# Side-chain and backbone chemistry at a glycosyltransferase–minibinder interface

A site assembled from helices, strands and loops poses several chemical problems at once. A binder must fit its nonpolar side chains, accommodate the charges among them, and compensate any polar group that it removes from water. This study examined such a site on a glycosyltransferase from *Streptococcus parasuis*, using a 66-residue minibinder.

The target sequence, which may represent one domain of the enzyme, was: MTNFAILIPAYQPDSKLNKLIKDITLDSYFQNVQIVVVDDGSGIEYDPIFNAISSSTSLIRYDKNEGKGFALKTGFKFIKDHLKSVEAVVTIDADGQHTVGDTKKCLQEYERNAQIYPLILASR

The starting binder sequence was: MKIKLKYAEVEIDENFRLTVISADDDLSDYLLDSMDEVVSEISARLDAIPVVKFDGDGFSVFIAKR

Predicted structure:
């Protein structure tokens, strides 16, 4: 199985984020998958949401909302720099319903087809 | 479907494969800075869950329909 990370950019989330992370950690398919949450400057009003996230999840927070693109770049850089065993990253939204099943299906499809369907490679 | 990025144009076919149509000669450095842009555009346009694979100093994107 490929060493995956799940990257979740979040801005002003509700308890659906906590349920999503709990559902991921309870599914045996994901038991070795790293979870990275980037709080894109949601503010202290959202501390209860982020403080409830398991310590096994990497959480990056900063004070000012910079936009989803910046949150994704921050997450990709963190993973590349600090989670060096990770081979591939799937990005999912903080507000999706039933995304654990969709995410699992996506990763299973990736593993079946990644060797057959290379998408885009940066080259020099 | 064609997507224009800051320095490149890419095409996505019906099997969710990305092909670089045109690109600047310095693509590898710019792609790392544009990874978030690629992911965001794909997610928004295709209602899809992108998977990004790290390939040394670059990346590949695989897309599965949600």
């Amino acid at each position: 199985m490929t060493n995956f990370a799940i990257l979740i950019p979040a801005y002003q989330p509700d308890s659906k984020l906590n349920k999503l992370i709990k559902d991921i950690t309870l599914d045996s398919y994901f038991q070795n998958v790293q979870i990275v949450v980037v709080d894109d400057g949601s503010g202290i009003e959202y501390d209860p949401i982020f403080n409830a996230i398991s310590s096994s999840t990497s959480l990056i927070r900063y004070d000012k909302n910079e936009g989803k693109g910046f949150a994704l770049k921050t997450g990709f850089k963190f993973i590349k720099d600090h989670l060096k065993s990770v081979e591939a990253v799937v990005t999912i939204d903080a507000d999706g319903q039933h995304t654990v099943g969709d995410t699992k299906k996506c990763l299973q499809e990736y593993e079946r087809n990644a060797q057959i369907y290379p998408l885009i490679l940066a080259s020099r | 479907m064609k997507i224009k990025l800051k320095y490149a144009e890419v095409e996505i076919d019906e099997n969710f494969r990305l092909t670089v149509i045109s690109a600047d000669d310095d693509l590898s450095d710019y792609l790392l800075d544009s990874m978030d842009e690629v992911v965001s555009e794909i997610s928004a346009r295709l209602d899809a869950i992108p998977v990004v694979k790290f390939d040394g100093d670059g990346f590949s994107v695989f897309i599965a329909k949600r």

All structures and effects came from comparing predicted complexes, and none was measured. Each design was compared with its parent, the best design up to that point.

## The fourth strand and its surroundings

The first design combined P50→I and K53→R in the binder's fourth strand. Neither original residue had assignable contacts, because the starting binder could not be placed reliably on the target. The pair seemed to help predicted binding, and this design became the parent. Binder I50 formed a backbone hydrogen bond with target T91, while R53 grazed target E87, A88 and Y110. Replacing proline restores a backbone NH and may have allowed the strands to pair, although neither substitution was tested alone.

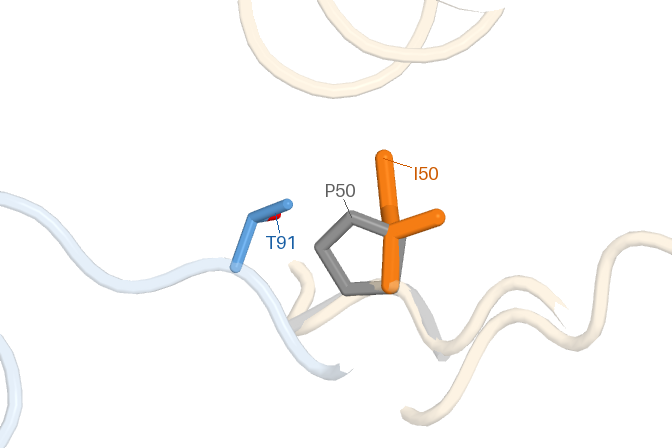
P50→I beside target T91, with the old side chain in gray, the new one in orange and the target in blue. Here and below, any dashes link polar atoms that lie close in one sampled model; the text follows the consensus of the predictions, so the two can differ.

I50→N and V51→E altered the residue bonded to target T91 and its neighbor, which rested against target V90 and Y110. With these in place, the parent was predicted to be by far the better binder. The variant had no dependable placement, perhaps because polar side chains were costly to bury along this largely nonpolar strand.

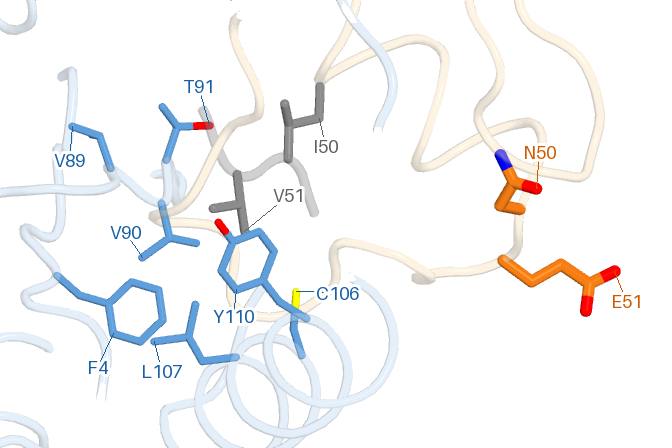
I50→N and V51→E, laid onto the parent's pose, near target V90, T91 and Y110.

L18→F and V51→Y enlarged a third-strand leucine that brushed target I120 and the valine against target V90 and Y110. The resulting complex was predicted to be much less tight than the parent's, and its geometry was uncertain. Together with the glutamate variant, this suggested that binder position 51 suits a compact nonpolar residue, though both designs carried a second change.

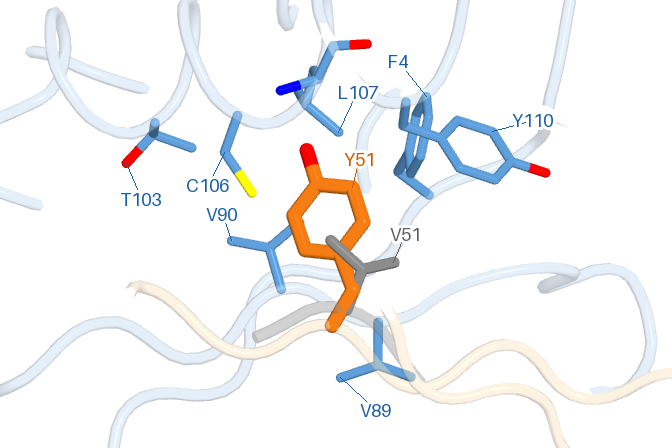
V51→Y among target V90, C106, L107 and Y110.

L18→A shortened the same leucine near target I120, while V39→L lengthened a binder helix residue lying against target L72 and F76. It would seem that these substitutions left predicted affinity lower. No reliable arrangement emerged, so a cavity at position 18 could not be distinguished from crowding at position 39.

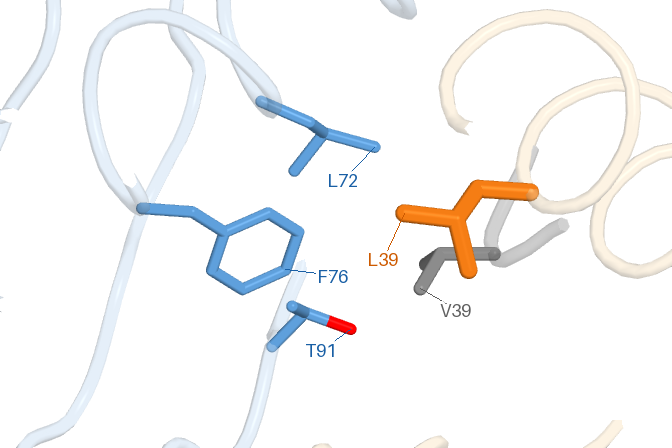
V39→L near target L72, F76 and T91.

F54→M replaced a fourth-strand phenylalanine that contacted target I79 and V89 and shared a backbone hydrogen bond with target E87. This substitution appeared to hurt modelled binding. The binder lost its defined position, possibly because flexible methionine filled the nonpolar patch less securely.

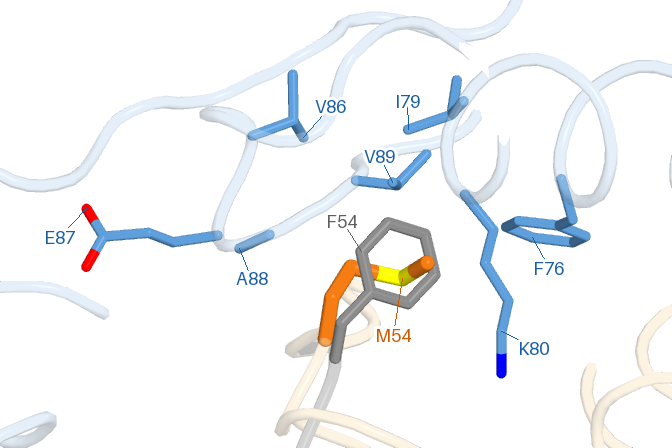
F54→M beside target I79, E87 and V89.

R53→E and D55→L flanked that phenylalanine. Binder R53 had lightly touched target E87, A88 and Y110, whereas D55 had no consistent partner. Against this variant, the parent was expected to remain the better binder. New contacts could not be assigned, but repulsion between the introduced glutamate and target E87 was one plausible cause.

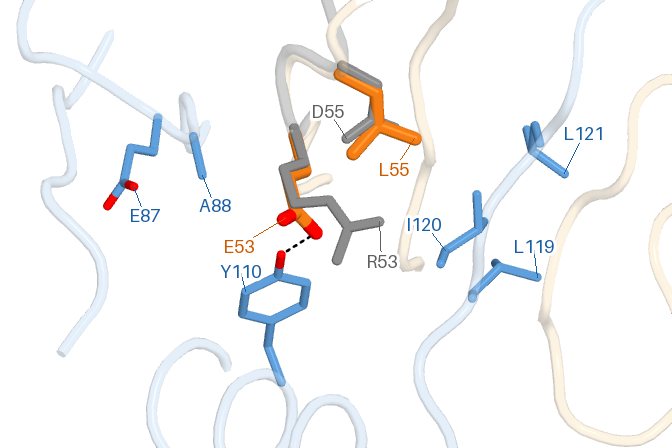
R53→E and D55→L with target residues including E87, A88 and Y110.

## The helix and the adjoining sheet

L32→P changed a binder helix residue that made no persistent contact with the target. The variant was predicted to form a tighter complex and became the parent. Binder P32 only skimmed target S123, but elsewhere D36 gained a salt bridge to target K73 while leaving target G69, and binder F54 reached target K80 and V86. Proline restricts the backbone, so the benefit may have come indirectly from repositioning the helix.

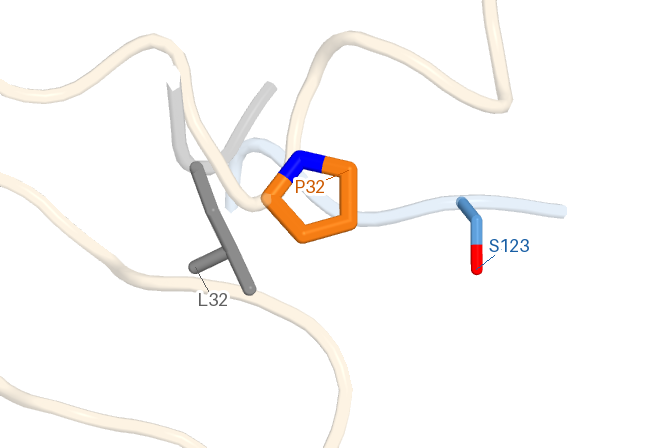
L32→P near target S123.

D25→P and D36→G removed a loop aspartate that grazed target R124 and the helix aspartate that lay against target L72 and formed the K73 salt bridge. Computed affinity appeared higher, and both substitutions were carried forward. Binder P25 had no stable contact, and G36 lightly met target G69, L72, K73 and F76. Binder P32 now settled against target F76 and K77, and binder D33 against target K73. Removing a side chain may have let the helices approach closely enough to outweigh the lost salt bridge, although loop stiffening could also have contributed.

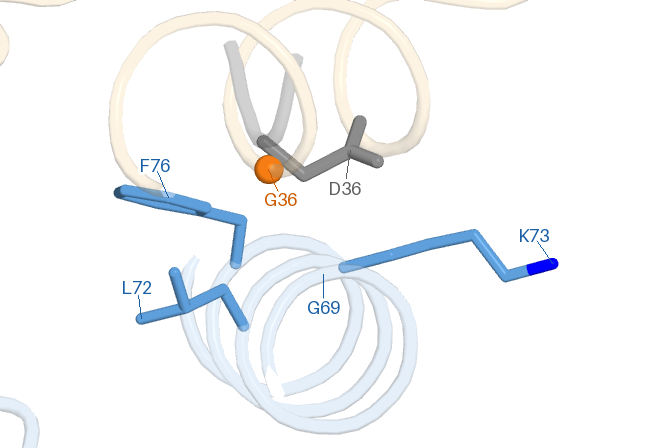
D36→G facing target G69, L72, K73 and F76.

F54→L revisited the fourth-strand ring, which by then contacted target I79, K80, V86 and V89. The substitution seemed not to matter for predicted binding, and the parent was retained. Leucine kept the backbone bond to target E87 and leaned on that residue, but the ring's contacts disappeared, as did hydrogen bonds from binder I50 to target T91 and binder R66 to target Q97. The contacts did not explain why leucine was tolerated when methionine was not.

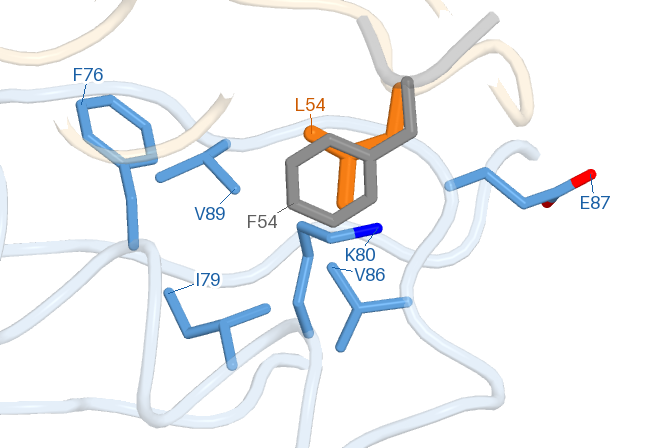
F54→L with target I79, K80, V86, E87 and V89.

In the same strand, I49→E and V51→S replaced an isoleucine against target H98, D102 and C106 and the valine against target V90 and Y110. Once these were made, the parent was the far stronger binder in the prediction. The variant could not be positioned with confidence. Both changes removed branched nonpolar side chains that favor strands, and glutamate may also have been repelled by target D102.

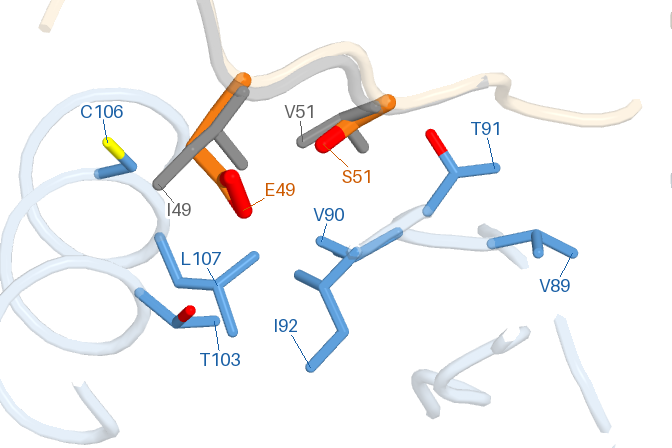
I49→E and V51→S near target V90, I92, T103 and C106.

S28→P and D33→E changed a helix serine that brushed target R124 and an aspartate salt-bridged to target K73. The modelled complex was tighter than the parent's, and this design became the new parent. Binder P28 lay lightly against target L121, S123 and R124, while E33 still contacted target K73 without the salt bridge. Binder D29 gained a salt bridge to target R124. Proline is often accommodated near the start of a helix and may have oriented D29, but its contribution was not isolated.

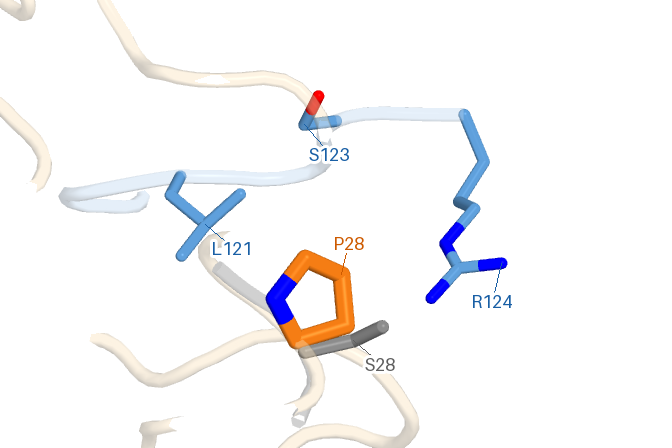
S28→P beside target L121, S123 and R124.

## The flanking strands and the interface margins

V20→P replaced a third-strand valine resting on target L119 and I120, and S40→T altered a helix serine at the edge of target K68, G69 and L72. It would seem that the pair left predicted affinity much lower. Binder P20 lost the valine's contacts, whereas T40 kept the serine's. New packing of binder V10, R53 and F59 against target L119, Y110 and L121, respectively, did not compensate. Distortion of the strand by proline seemed the likelier cause.

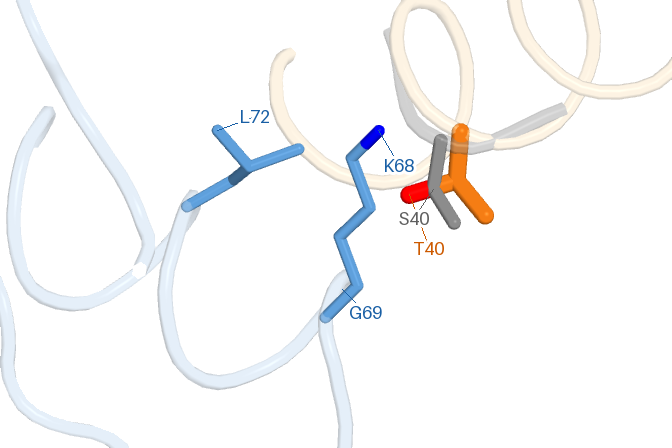
S40→T near target K68, G69 and L72.

F54→M was next combined with A64→K. In this parent, binder F54 contacted target I79 and V89, and fifth-strand A64 met target C106. The combination seemed to hurt predicted binding severely. Methionine retained only the backbone bond to target E87, while lysine kept the C106 contact and formed a salt bridge with target E109. Binder Y30 and P32 also reached target K77 and K80, respectively. Lost nonpolar packing probably outweighed these gains, consistent with the earlier methionine design, though lysine may have carried its own cost.

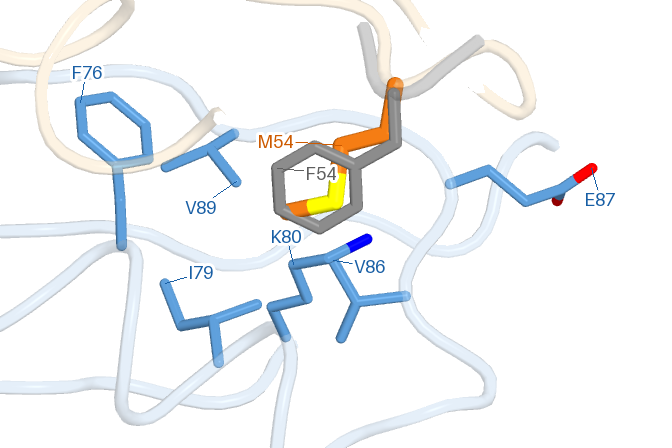
F54→M among target F76, I79, E87 and V89.

L27→E and F59→E placed charges at a helix leucine lying on target L121 and a fifth-strand phenylalanine grazing target L119 and L121. With both introduced, the parent was predicted to bind far better. Binder E59 formed a salt bridge with target K80, and binder F54 also reached that lysine, but E27 had no lasting contact. Binder D29 lost its bridge to target R124, and binder P32 left target F76 and K77. Nonpolar contact around target L121 may therefore have helped to seat the helix.

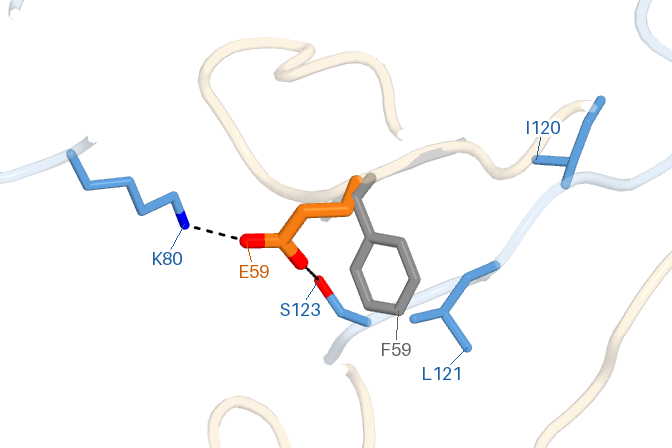
F59→E with target K80, I120, L121 and S123.

S40→E and F62→S changed the serine bordering target K68, G69 and L72 and a fifth-strand ring spanning target C106, E109 and Y110. This complex was computed to be less tight than the parent's. Binder E40 pressed against target K68 and G69 and hydrogen-bonded to the G69 backbone, but S62 retained only target Y110. Binder I49 also shifted from target D102 to T103. The new hydrogen bond probably could not repay the loss of aromatic surface.

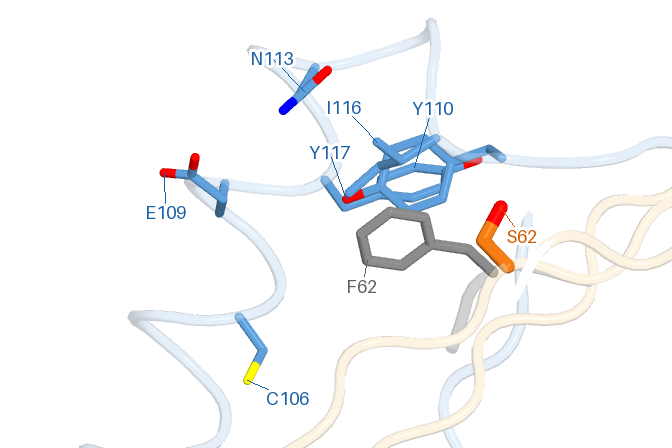
F62→S beside target C106, E109 and Y110.

A23→R and F54→E replaced a third-strand alanine just touching target L121 and the ring against target I79 and V89. Expected affinity appeared to fall sharply, and no well-defined complex remained. A carboxylate would plausibly be disfavored on this nonpolar patch beside target E87, although an effect of the arginine could not be excluded.

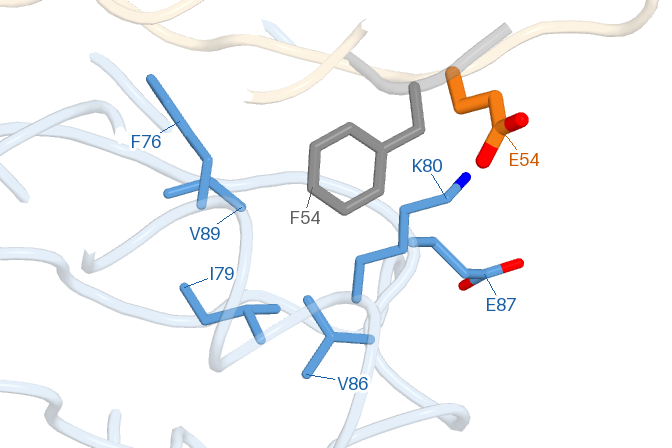
F54→E near target I79, E87 and V89.

V52→P altered a fourth-strand valine that contacted target F76 and paired with the backbone of target V89, while D57→Y changed a loop residue skimming target L121. These substitutions seemed to weaken modelled binding greatly. Yet both positions kept their contacts, binder P52 added packing against target V89, and binder L27 reached target A122. The contacts offered no clear explanation, although proline cannot donate a backbone hydrogen bond and may have strained the strand pairing.

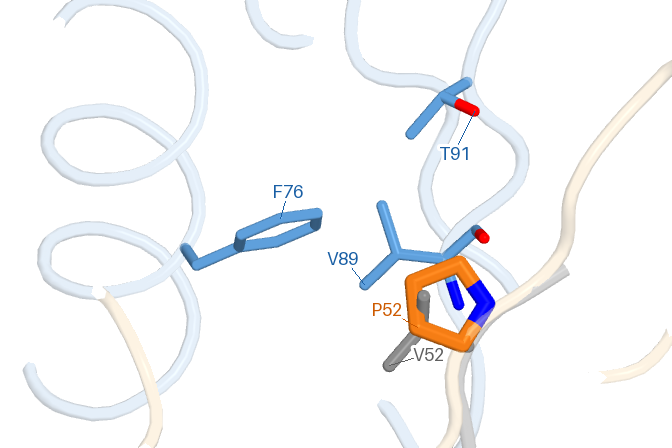
V52→P beside target F76, V89 and T91.

R66→Y replaced the binder's terminal arginine, which lay against target H98 and hydrogen-bonded to the backbone of target Q97. After this substitution, the parent was still predicted to be the better binder. Tyrosine contacted and hydrogen-bonded to H98 but lost the bond to Q97. Elsewhere, binder L18, R53 and F54 gained contacts with target P118, Y110 and K80, respectively. Arginine's reach to the backbone, or its charge near target D102, may have been worth more than these additions.

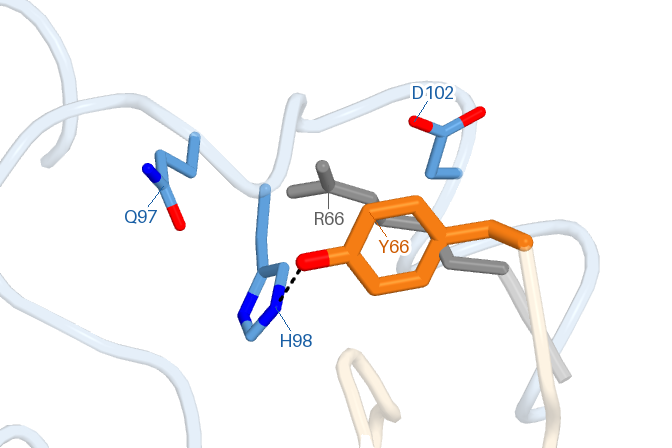
R66→Y with target Q97, H98 and D102.

## The assembled interface

The best design carried D25→P, S28→P, L32→P, D33→E, D36→G, P50→I and K53→R. It had a confidently modelled interface and was predicted to bind far better than the starting binder.

Its sequence was: MKIKLKYAEVEIDENFRLTVISADPDLPDYLPESMGEVVSEISARLDAIIVVRFDGDGFSVFIAKR

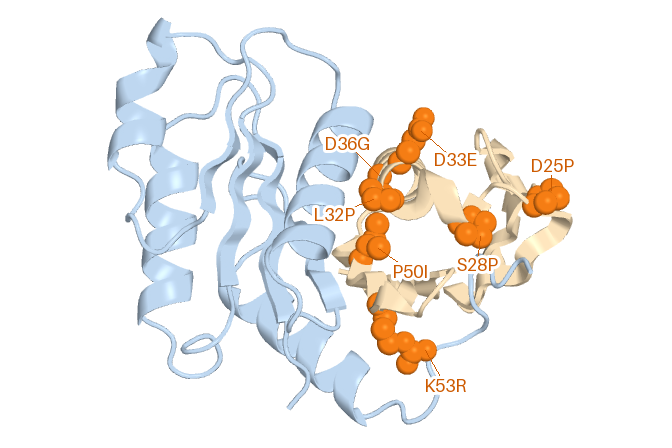
The whole final complex, with the target in pale blue, the binder in pale orange and side chains that differ from the start as orange spheres.

The predictions favored a fourth strand that paired with the target backbone, through binder I50, V52 and F54 opposite target T91, V89 and E87. They preferred branched nonpolar residues at binder positions 49 and 51, and phenylalanine or leucine over methionine at 54. Around this strand, they favored nonpolar side chains at binder 20 and 27 against target L119 to L121, an aromatic ring at 62 against target C106, E109 and Y110, and arginine at 66 beside target Q97.

In the binder helix, the favored combination placed proline at 28 and 32, glycine at 36 and valine at 39, with P32 and V39 meeting target F76 and binder D29 paired with target R124. The predictions argued against proline within the contacting strands and against exchanging nonpolar packing for an isolated salt bridge or hydrogen bond. Because most substitutions were made in pairs, these preferences were best supported at binder positions 32, 54 and 66, which were changed alone.